# Antibody Fv design against a bacterial ApeI dehydratase-like domain-containing protein

Target sequence: MIKHPKLLASEISADKSECILEIYIPKEIIFFLGHFADTPILPGVVQVDWAIYFSEKLMDINKNNIRDIPQVKFTQVIFPDTQLFLSLKRENNKIRFRYFDEINIYSLGIFKI

Starting Fv, numbered sequentially along each chain: VH: QVQLVQSGAEVKKPGASVKVSCKASGYTFWRRLIHWVRQAPGQRLEWMGWINLSSGKTKYSQKFQGRVTITRDTSASTAYMELSSLRSEDTAVYYCAGTDRELGSPRAFAYWGQGTLVTVSS VL: DIQMTQSPSTLSASVGDRVTITCRASQSIIDMVAWYQQKPGKAPKLLIYDADSLASGVPSRFSGSGSGTEFTLTISSLQPDDFATYYCQQGLGESLTFGQGTKVEIK

Structure prediction before any mutation:
């Protein structure tokens, strides 16, 4: 069962405060499997969960210390088979995330740690 | 090192067209946009549109839709902006601008051409 | 389009002063704001991106803050080279828009 994007490339700063990931969203991912979805889209909660997941995995963030997600905006839908970037940036007690490509901003937000 | 070098100043009459070039050097093979931004005397900067140098896809500001055409020559690493049906209000400095992927910010302009003054007068 | 409203329009200050310029977006742009410095006859220069990140080669006396709809550029101790016009820019909308500018002048 596939529940995370395919990681094509990553660049992580030496202090692990900045991370940019090139990811691919396979159509086989568990969140697209279902008999009731006419047009499968990547749910917003999954986008936030993945930002948290990679923050913990790559940036030494303890996900249990996340206190609040005060700002999130979803501006464009992410479909299966999309290749895009996820950027993560730690600034003091915040992590900023952004899903984008050279043309589009798909979603962005801030969570507090 | 990224450089954006623009063509020289132009003087045009109302109703004419102008075509400004922007030669990009130092770009890697990553997918890249060139934006066009203008500034009339004493006025704020005004975004006009962008082109993807590799695909040729464009996006235009609603204000300029129908009058602006942005093109590129991939072999010369050059973008062009053409503005038609010129009016006196189109007198401005025209800039090309680029982003830096390493910033993680696809919409902040890290690189700017030197600007091209286009003067529209009768 | 997302409107960017900058204040003040003009600011008189002396070398060594702390200078604060504000920018307000008509809707939340989270952190998608950049700040530019422009001197007469020159192209704009990027100072701050993503609300609070300092661009390469920019002196540390420049800082940015804010999120959502309100953003601030601060110059902690004004230097002679800092007399210029400053613009904010939102990067979230389909069209990119700039504030009207703040001219920082010698008092």
């Amino acid at each position: 069962m596939i529940k995370h994007p395919k990681l094509l490339a990553s660049e992580i700063s030496a202090d692990k405060s900045e991370c940019i990931l090139e990811i691919y969203i396979p159509k086989e991912i568990i969140f697209f499997l279902g008999h009731f979805a006419d047009t499968p889209i990547l749910p917003g909660v999954v986008q936030v969960d993945w930002a948290i997941y990679f923050s913990e995995k790559l940036m030494d963030i303890n996900k249990n210390n996340i206190r609040d997600i005060p700002q999130v905006k979803f501006t464009q839908v992410i479909f299966p088979d999309t290749q895009l970037f996820l950027s993560l940036k730690r600034e003091n007690n915040k992590i900023r995330f952004r899903y984008f490509d050279e043309i589009n901003i798909y979603s962005l937000g801030i969570f507090k740690i | 090192q990224v450089q954006l070098v623009q063509s020289g100043a132009e003087v045009k009459k109302p109703g004419a067209s102008v075509k400004v070039s922007c030669k990009a050097s130092g770009y890697t093979f990553w997918r890249r946009l060139i934006h066009w931004v203008r500034q009339a005397p004493g006025q704020r900067l005004e975004w006009m549109g962008w082109i993807n140098l590799s695909s040729g896809k464009t996006k235009y500001s609603q204000k300029f839709q129908g009058r602006v055409t942005i093109t590129r020559d991939t072999s010369a690493s050059t973008a062009y902006m053409e503005l038609s049906s010129l009016r006196s209000e189109d007198t401005a400095v025209y800039y090309c601008a680029g982003t830096d992927r390493e910033l993680g910010s696809p919409r902040a302009f890290a690189y700017w051409g030197q600007g091209t003054l286009v003067t529209v007068s009768s | 389009d997302i409107q960017m409203t900058q204040s003040p329009s003009t600011l008189s200050a002396s070398v060594g002063d702390r200078v604060t310029i504000t920018c307000r977006a008509s809707q939340s742009i989270i952190d998608m704001v950049a700040w530019y410095q422009q001197k007469p006859g020159k192209a704009p220069k990027l100072l701050i991106y993503d609300a609070d990140s300092l661009a390469s080669g920019v002196p540390s006396r420049f800082s940015g803050s804010g999120s959502g709809t309100e953003f601030t550029l601060t110059i902690s101790s004004l230097q002679p080279d800092d007399f210029a016009t400053y613009y904010c820019q939102q990067g979230l909308g389909e069209s990119l828009t700039f504030g009207q500018g703040t001219k920082v002048e010698i008092k």

All structures and binding effects described here were predicted by computation, and none was measured.

## 1. VH G104->P

In the starting Fv, which served as the first reference, the backbone of G104 in CDR-H3 formed a hydrogen bond with target R98. The mutation was predicted to be neutral and was not kept. Proline preserved the bond, suggesting that the loop could accommodate its rigid ring but gained little from it.

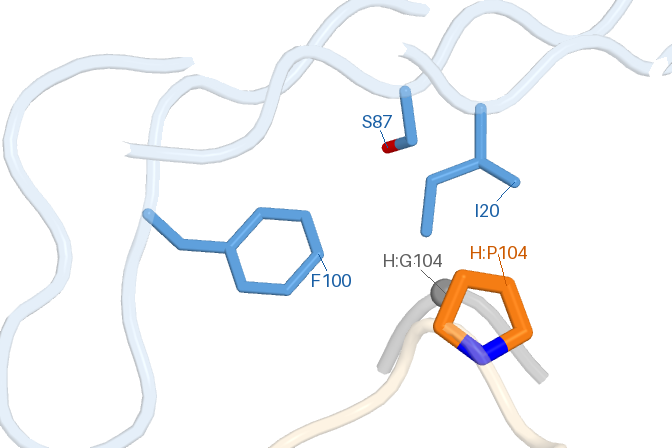
VH G104->P near target I20, S87 and F100, with the old side chain in gray, the new one in orange and target residues in blue. Here and below, any dashes link polar atoms that lie close in one sampled model; a bond that most other predictions lack is treated as absent in the text.

## 2. VL D52->E

D52 in CDR-L2 formed a salt bridge with target R96 and lay near the like charge of target E91. The mutant came out ahead in the prediction and became the reference. Glutamate remained near E91 and kept the bridge, but also paired with target K94 and packed against R96. Its extra methylene probably brought these basic residues within easier reach.

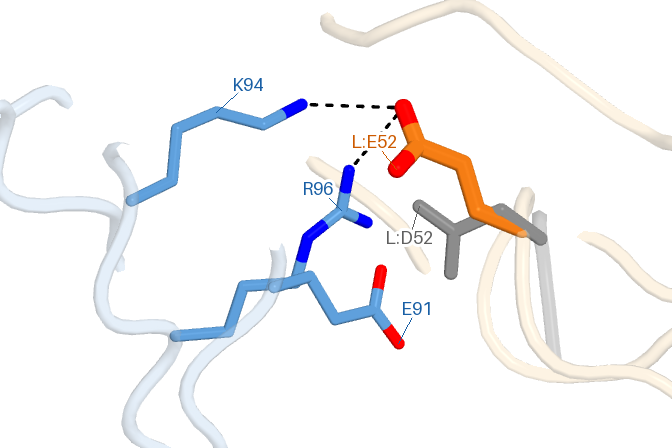
VL D52->E with target E91, K94 and R96.

## 3. VH N52->F

N52 in CDR-H2 only grazed the target loop residues E102 and I103. The modelled interaction got stronger, and the mutation was carried forward. Phenylalanine packed against both residues, its ring presumably covering nonpolar surface that the small, polar asparagine had left exposed.

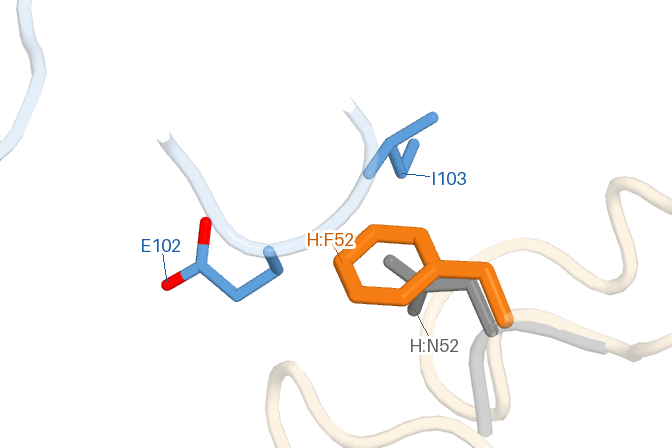
VH N52->F with target E102 and I103.

## 4. VL D50->S

D50 in CDR-L2 formed salt bridges with K89, R96 and R98 on the target's strands. Its replacement gave a predicted loss and was discarded. Serine offered only a hydrogen bond to R98, and VH R31 also lost its hold on target E102. A neutral hydroxyl was probably a poor substitute for a carboxylate amid so much positive charge.

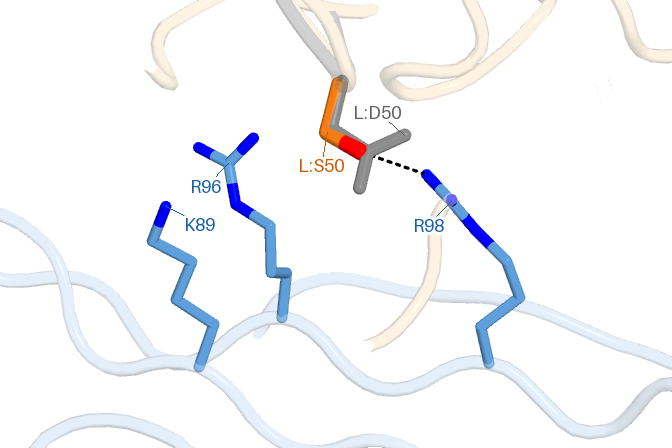
VL D50->S with target K89, R96 and R98.

## 5. VH G104->Y + VH S105->K + VL D31->E

In CDR-H3, the G104 backbone bonded to target R98, which S105 brushed. D31 in CDR-L1 packed against target R96 and formed salt bridges with R96 and R98. This mutant fell behind in the prediction, so the reference stood.

Y104 lay against target I20, F85 and F100 but lacked the backbone bond, while K105 placed a positive charge near R98. E31 kept R96, exchanged the R98 bridge for one with target K94, and reached target I110, but approached the acidic E91. VH P106 also lost target F100, and VL D50 its bridge to K89. Poorer pairing around R98 may have outweighed the added packing, although no mutation could be blamed individually.

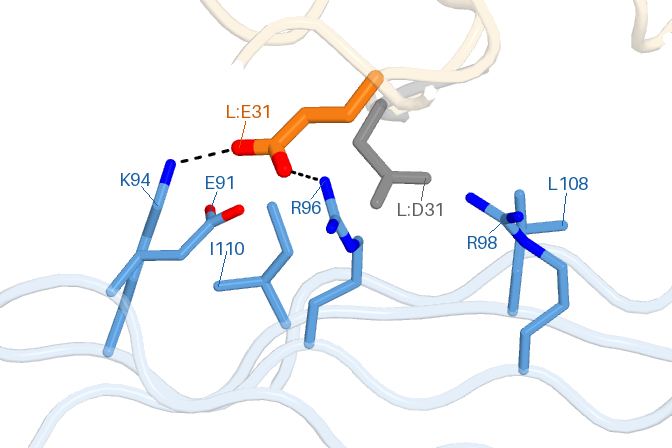
VL D31->E with target E91, K94, R96, R98, L108 and I110.

## 6. VH L33->R + VL I30->Y + VL M32->Q

L33 in CDR-H1 made slight contact with target E102. In CDR-L1, I30 rested against target Q71, K73, L108, G109 and I110, and M32 against R98, I105 and L108. The combination was predicted to be strongly deleterious and was dropped. It could not be placed on the target with confidence, so its contacts were unknown. A bulky tyrosine and a polar glutamine may have disrupted the CDR-L1 packing, but the arginine could also have contributed.

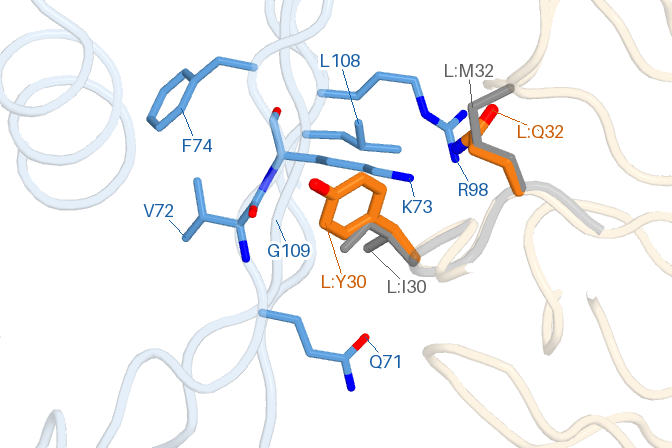
VL I30->Y + VL M32->Q overlaid on the reference pose, with target Q71, V72, K73, F74, R98, L108 and G109.

## 7. VH R31->K + VH E102->K + VL E52->S

R31 in CDR-H1 packed against target E102 and formed a salt bridge with it, while the antibody's own E102, in CDR-H3, skimmed target I20. VL E52 paired with target K94 but pressed against the like-charged E91. Together the mutations gave a predicted gain, and all three entered the reference.

VH K31 only grazed target E102, which now paired with VH R32, and VH K102 remained marginal to I20. VL S52 formed hydrogen bonds with target K89 and E91. VL D50 traded its K89 salt bridge for a backbone hydrogen bond, and VL L92 lost contact with target K73. Replacing the repulsion at E91 with a hydrogen bond plausibly helped, but the serine was not tested alone.

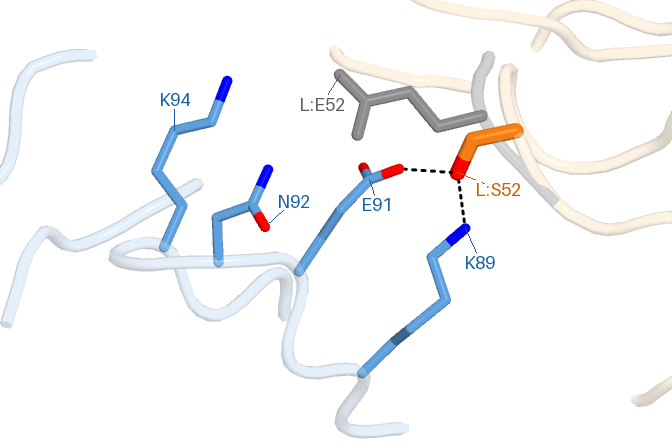
VL E52->S with target K89, E91, N92 and K94.

## 8. VL V33->L

V33 in CDR-L1 had no persistent contact with the target. The modelled interaction was essentially unchanged, and valine was retained. Leucine likewise stayed off the target, and added packing between VH P106 and target I105 brought no evident benefit.

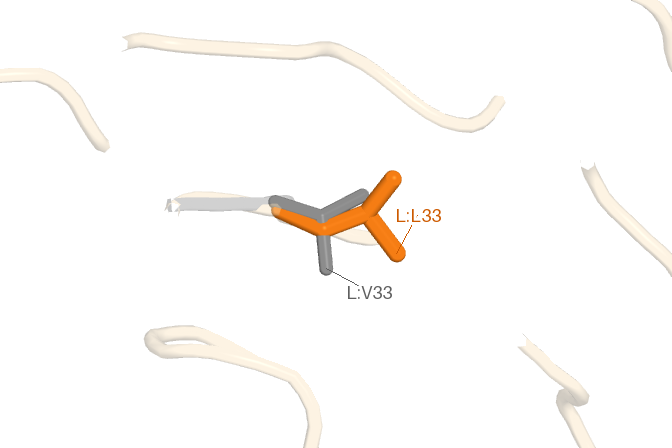
VL V33->L, with no target residue close enough to be shown.

## 9. VH R101->L

R101 in CDR-H3 formed a salt bridge with target E102. The mutant came out far behind in the prediction and was rejected. Leucine packed against target F85, F100 and E102, and VH P106 against I105, but VL D50 and S52 lost their hydrogen bonds to target K89. The new nonpolar contacts apparently could not make up for the missing charge pair and the changes at CDR-L2.

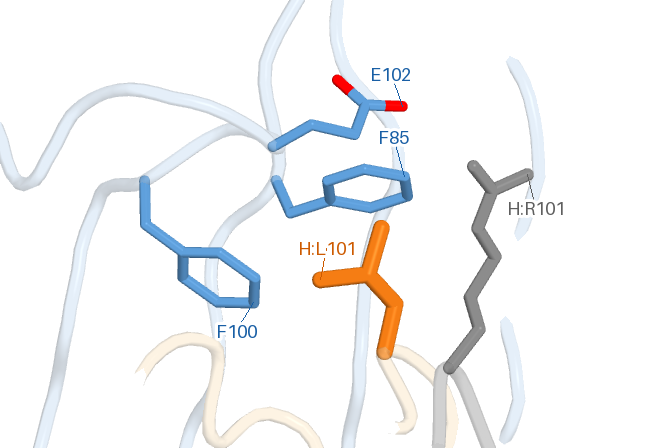
VH R101->L with target F85, F100 and E102.

## 10. VH R32->T

R32 in CDR-H1 also formed a salt bridge with target E102. The modelled interaction got weaker, so arginine stayed. Threonine, short and uncharged, made no lasting target contact. Hydrogen bonds from VH R107 to the target I103 backbone and from VL S52 to K89 disappeared, although VL D50 regained its K89 bridge and VH P106 met I105. The result suggested that R32 helped anchor the target loop.

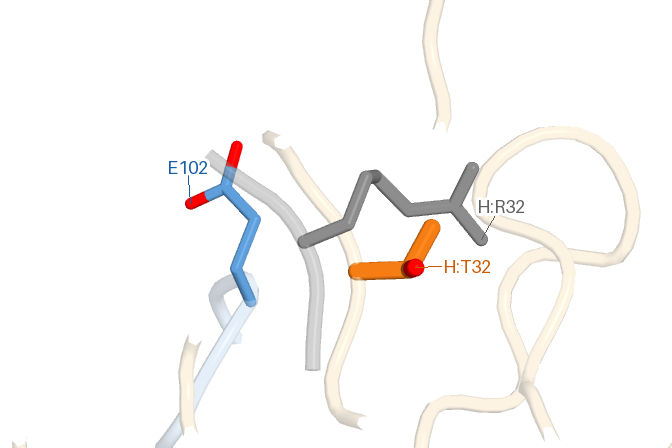
VH R32->T with target E102.

## 11. VH R101->L + VH S105->N + VL M32->A

VH R101 paired with target E102, VH S105 lightly touched R98, and VL M32 packed against R98, I105 and L108. A large predicted loss followed, and none of the mutations was kept.

L101 again lay against target F85, F100 and E102. N105 only brushed R98 and F100, and A32 scarcely reached R98 and L108. VH L33 and P106 gained packing, but the VH G104 bond to R98 was lost, as were the VL D50 links to K89 and R96. Since R101->L alone had caused a large predicted loss, the cost of the other mutations remained uncertain.

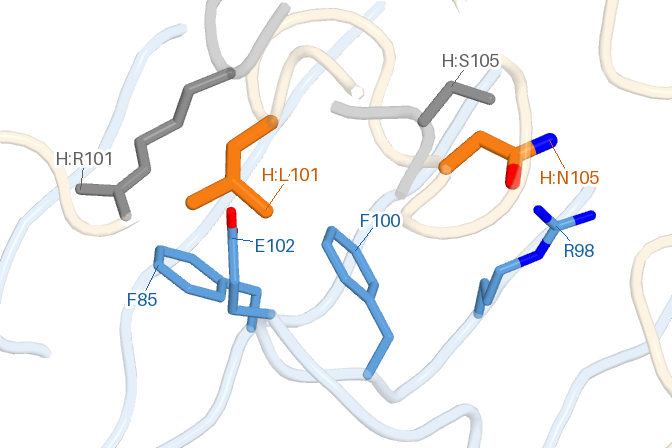
VH R101->L + VH S105->N with target F85, R98, F100 and E102.

## 12. VH R101->L + VL I30->V + VL A55->L

VH R101 bridged to target E102, VL I30 sat against Q71, K73 and L108 to I110, and A55 in CDR-L2 had no stable target contact. The modelled interaction became much weaker, leaving the reference in place.

L101 packed as before, V30 kept the partners of isoleucine, and L55 stayed off the target. VL D50 and S52 lost their hydrogen bonds to target K89, which instead engaged the VH L103 backbone and formed a salt bridge with D50. VL Q27 also released target K73. Removing R101 was probably sufficient to explain the outcome.

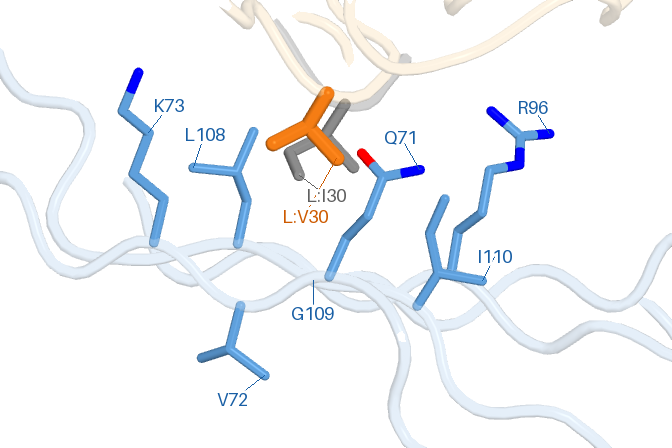
VL I30->V with target Q71, V72, K73, R96, L108, G109 and I110.

## 13. VL Q27->A

Q27 in CDR-L1 formed a hydrogen bond with target K73. The prediction placed this mutant about level with the reference, and it was not adopted. Alanine made no consistent contact, so the bond appeared dispensable, perhaps because the VL S28 backbone also held K73.

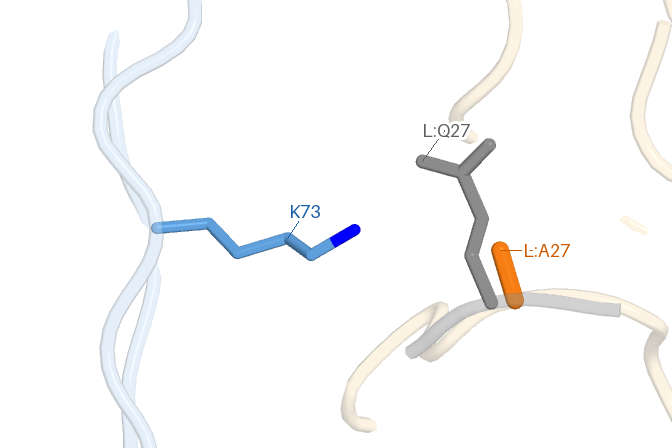
VL Q27->A with target K73.

## 14. VH R101->L + VH A110->L + VL G93->E

VH R101 paired with target E102, whereas A110 in CDR-H3 and G93 in CDR-L3 had no regular target contact. This set was predicted to be highly deleterious and was not carried forward. Neither VH L110 nor VL E93 engaged the target. L101 again packed against target F85, F100 and E102, and the contacts at K89 and K73 shifted as in mutant 12. The missing arginine was again the likeliest cause.

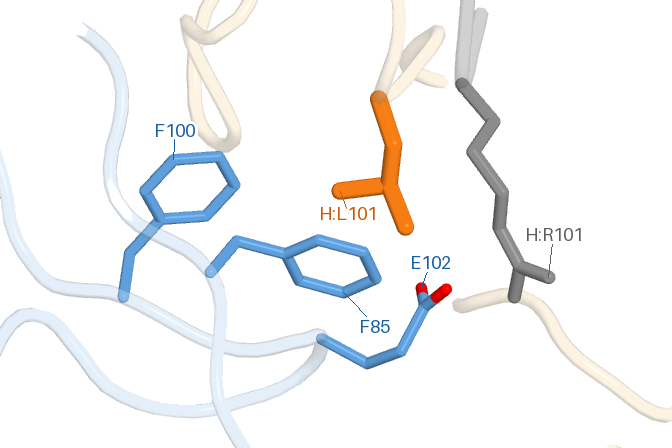
VH R101->L with target F85, F100 and E102.

## Final design and the preferences of the target

Mutant 7 was the best design, far ahead of the starting Fv in the prediction and with a confidently modelled interface. It carried VH R31->K + VH N52->F + VH E102->K + VL D52->S.

Final Fv: VH: QVQLVQSGAEVKKPGASVKVSCKASGYTFWKRLIHWVRQAPGQRLEWMGWIFLSSGKTKYSQKFQGRVTITRDTSASTAYMELSSLRSEDTAVYYCAGTDRKLGSPRAFAYWGQGTLVTVSS VL: DIQMTQSPSTLSASVGDRVTITCRASQSIIDMVAWYQQKPGKAPKLLIYDASSLASGVPSRFSGSGSGTEFTLTISSLQPDDFATYYCQQGLGESLTFGQGTKVEIK

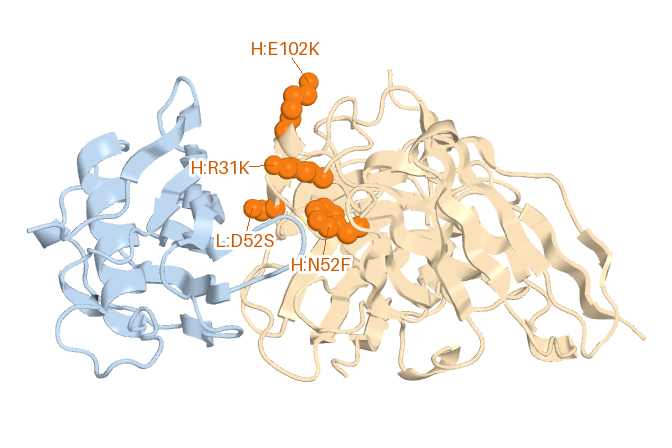
The final complex, with the target in pale blue, the Fv in pale orange and side chains that differ from the start as orange spheres.

At the target's E102 to I105 loop, the predictions favored positive charge combined with nonpolar packing. Arginines at VH 32 and 101 paired with target E102, and the aromatic VH W50 and F52 covered I103. VH R107 bonded to the I103 backbone and lay against I105.

On the target's strands, the predictions favored an acid at VL 50, which joined VL D31 in pairing with R96 and R98. VL 52 faced mixed charges, where glutamate outperformed aspartate and serine formed part of the best combination. The nonpolar VL I30, M32 and L92 gathered around target L108, while backbone hydrogen bonds from VL S28, VL G68 and VH G104 held target K73, Q71 and R98, respectively.

The predictions argued against removing the charge at VH 32, VL 50 or especially VH 101, even in exchange for more packing. Added positive charge beside target R98, and bulkier or more polar residues at VL 30 and 32, also looked unfavorable, although these were tested only in combinations.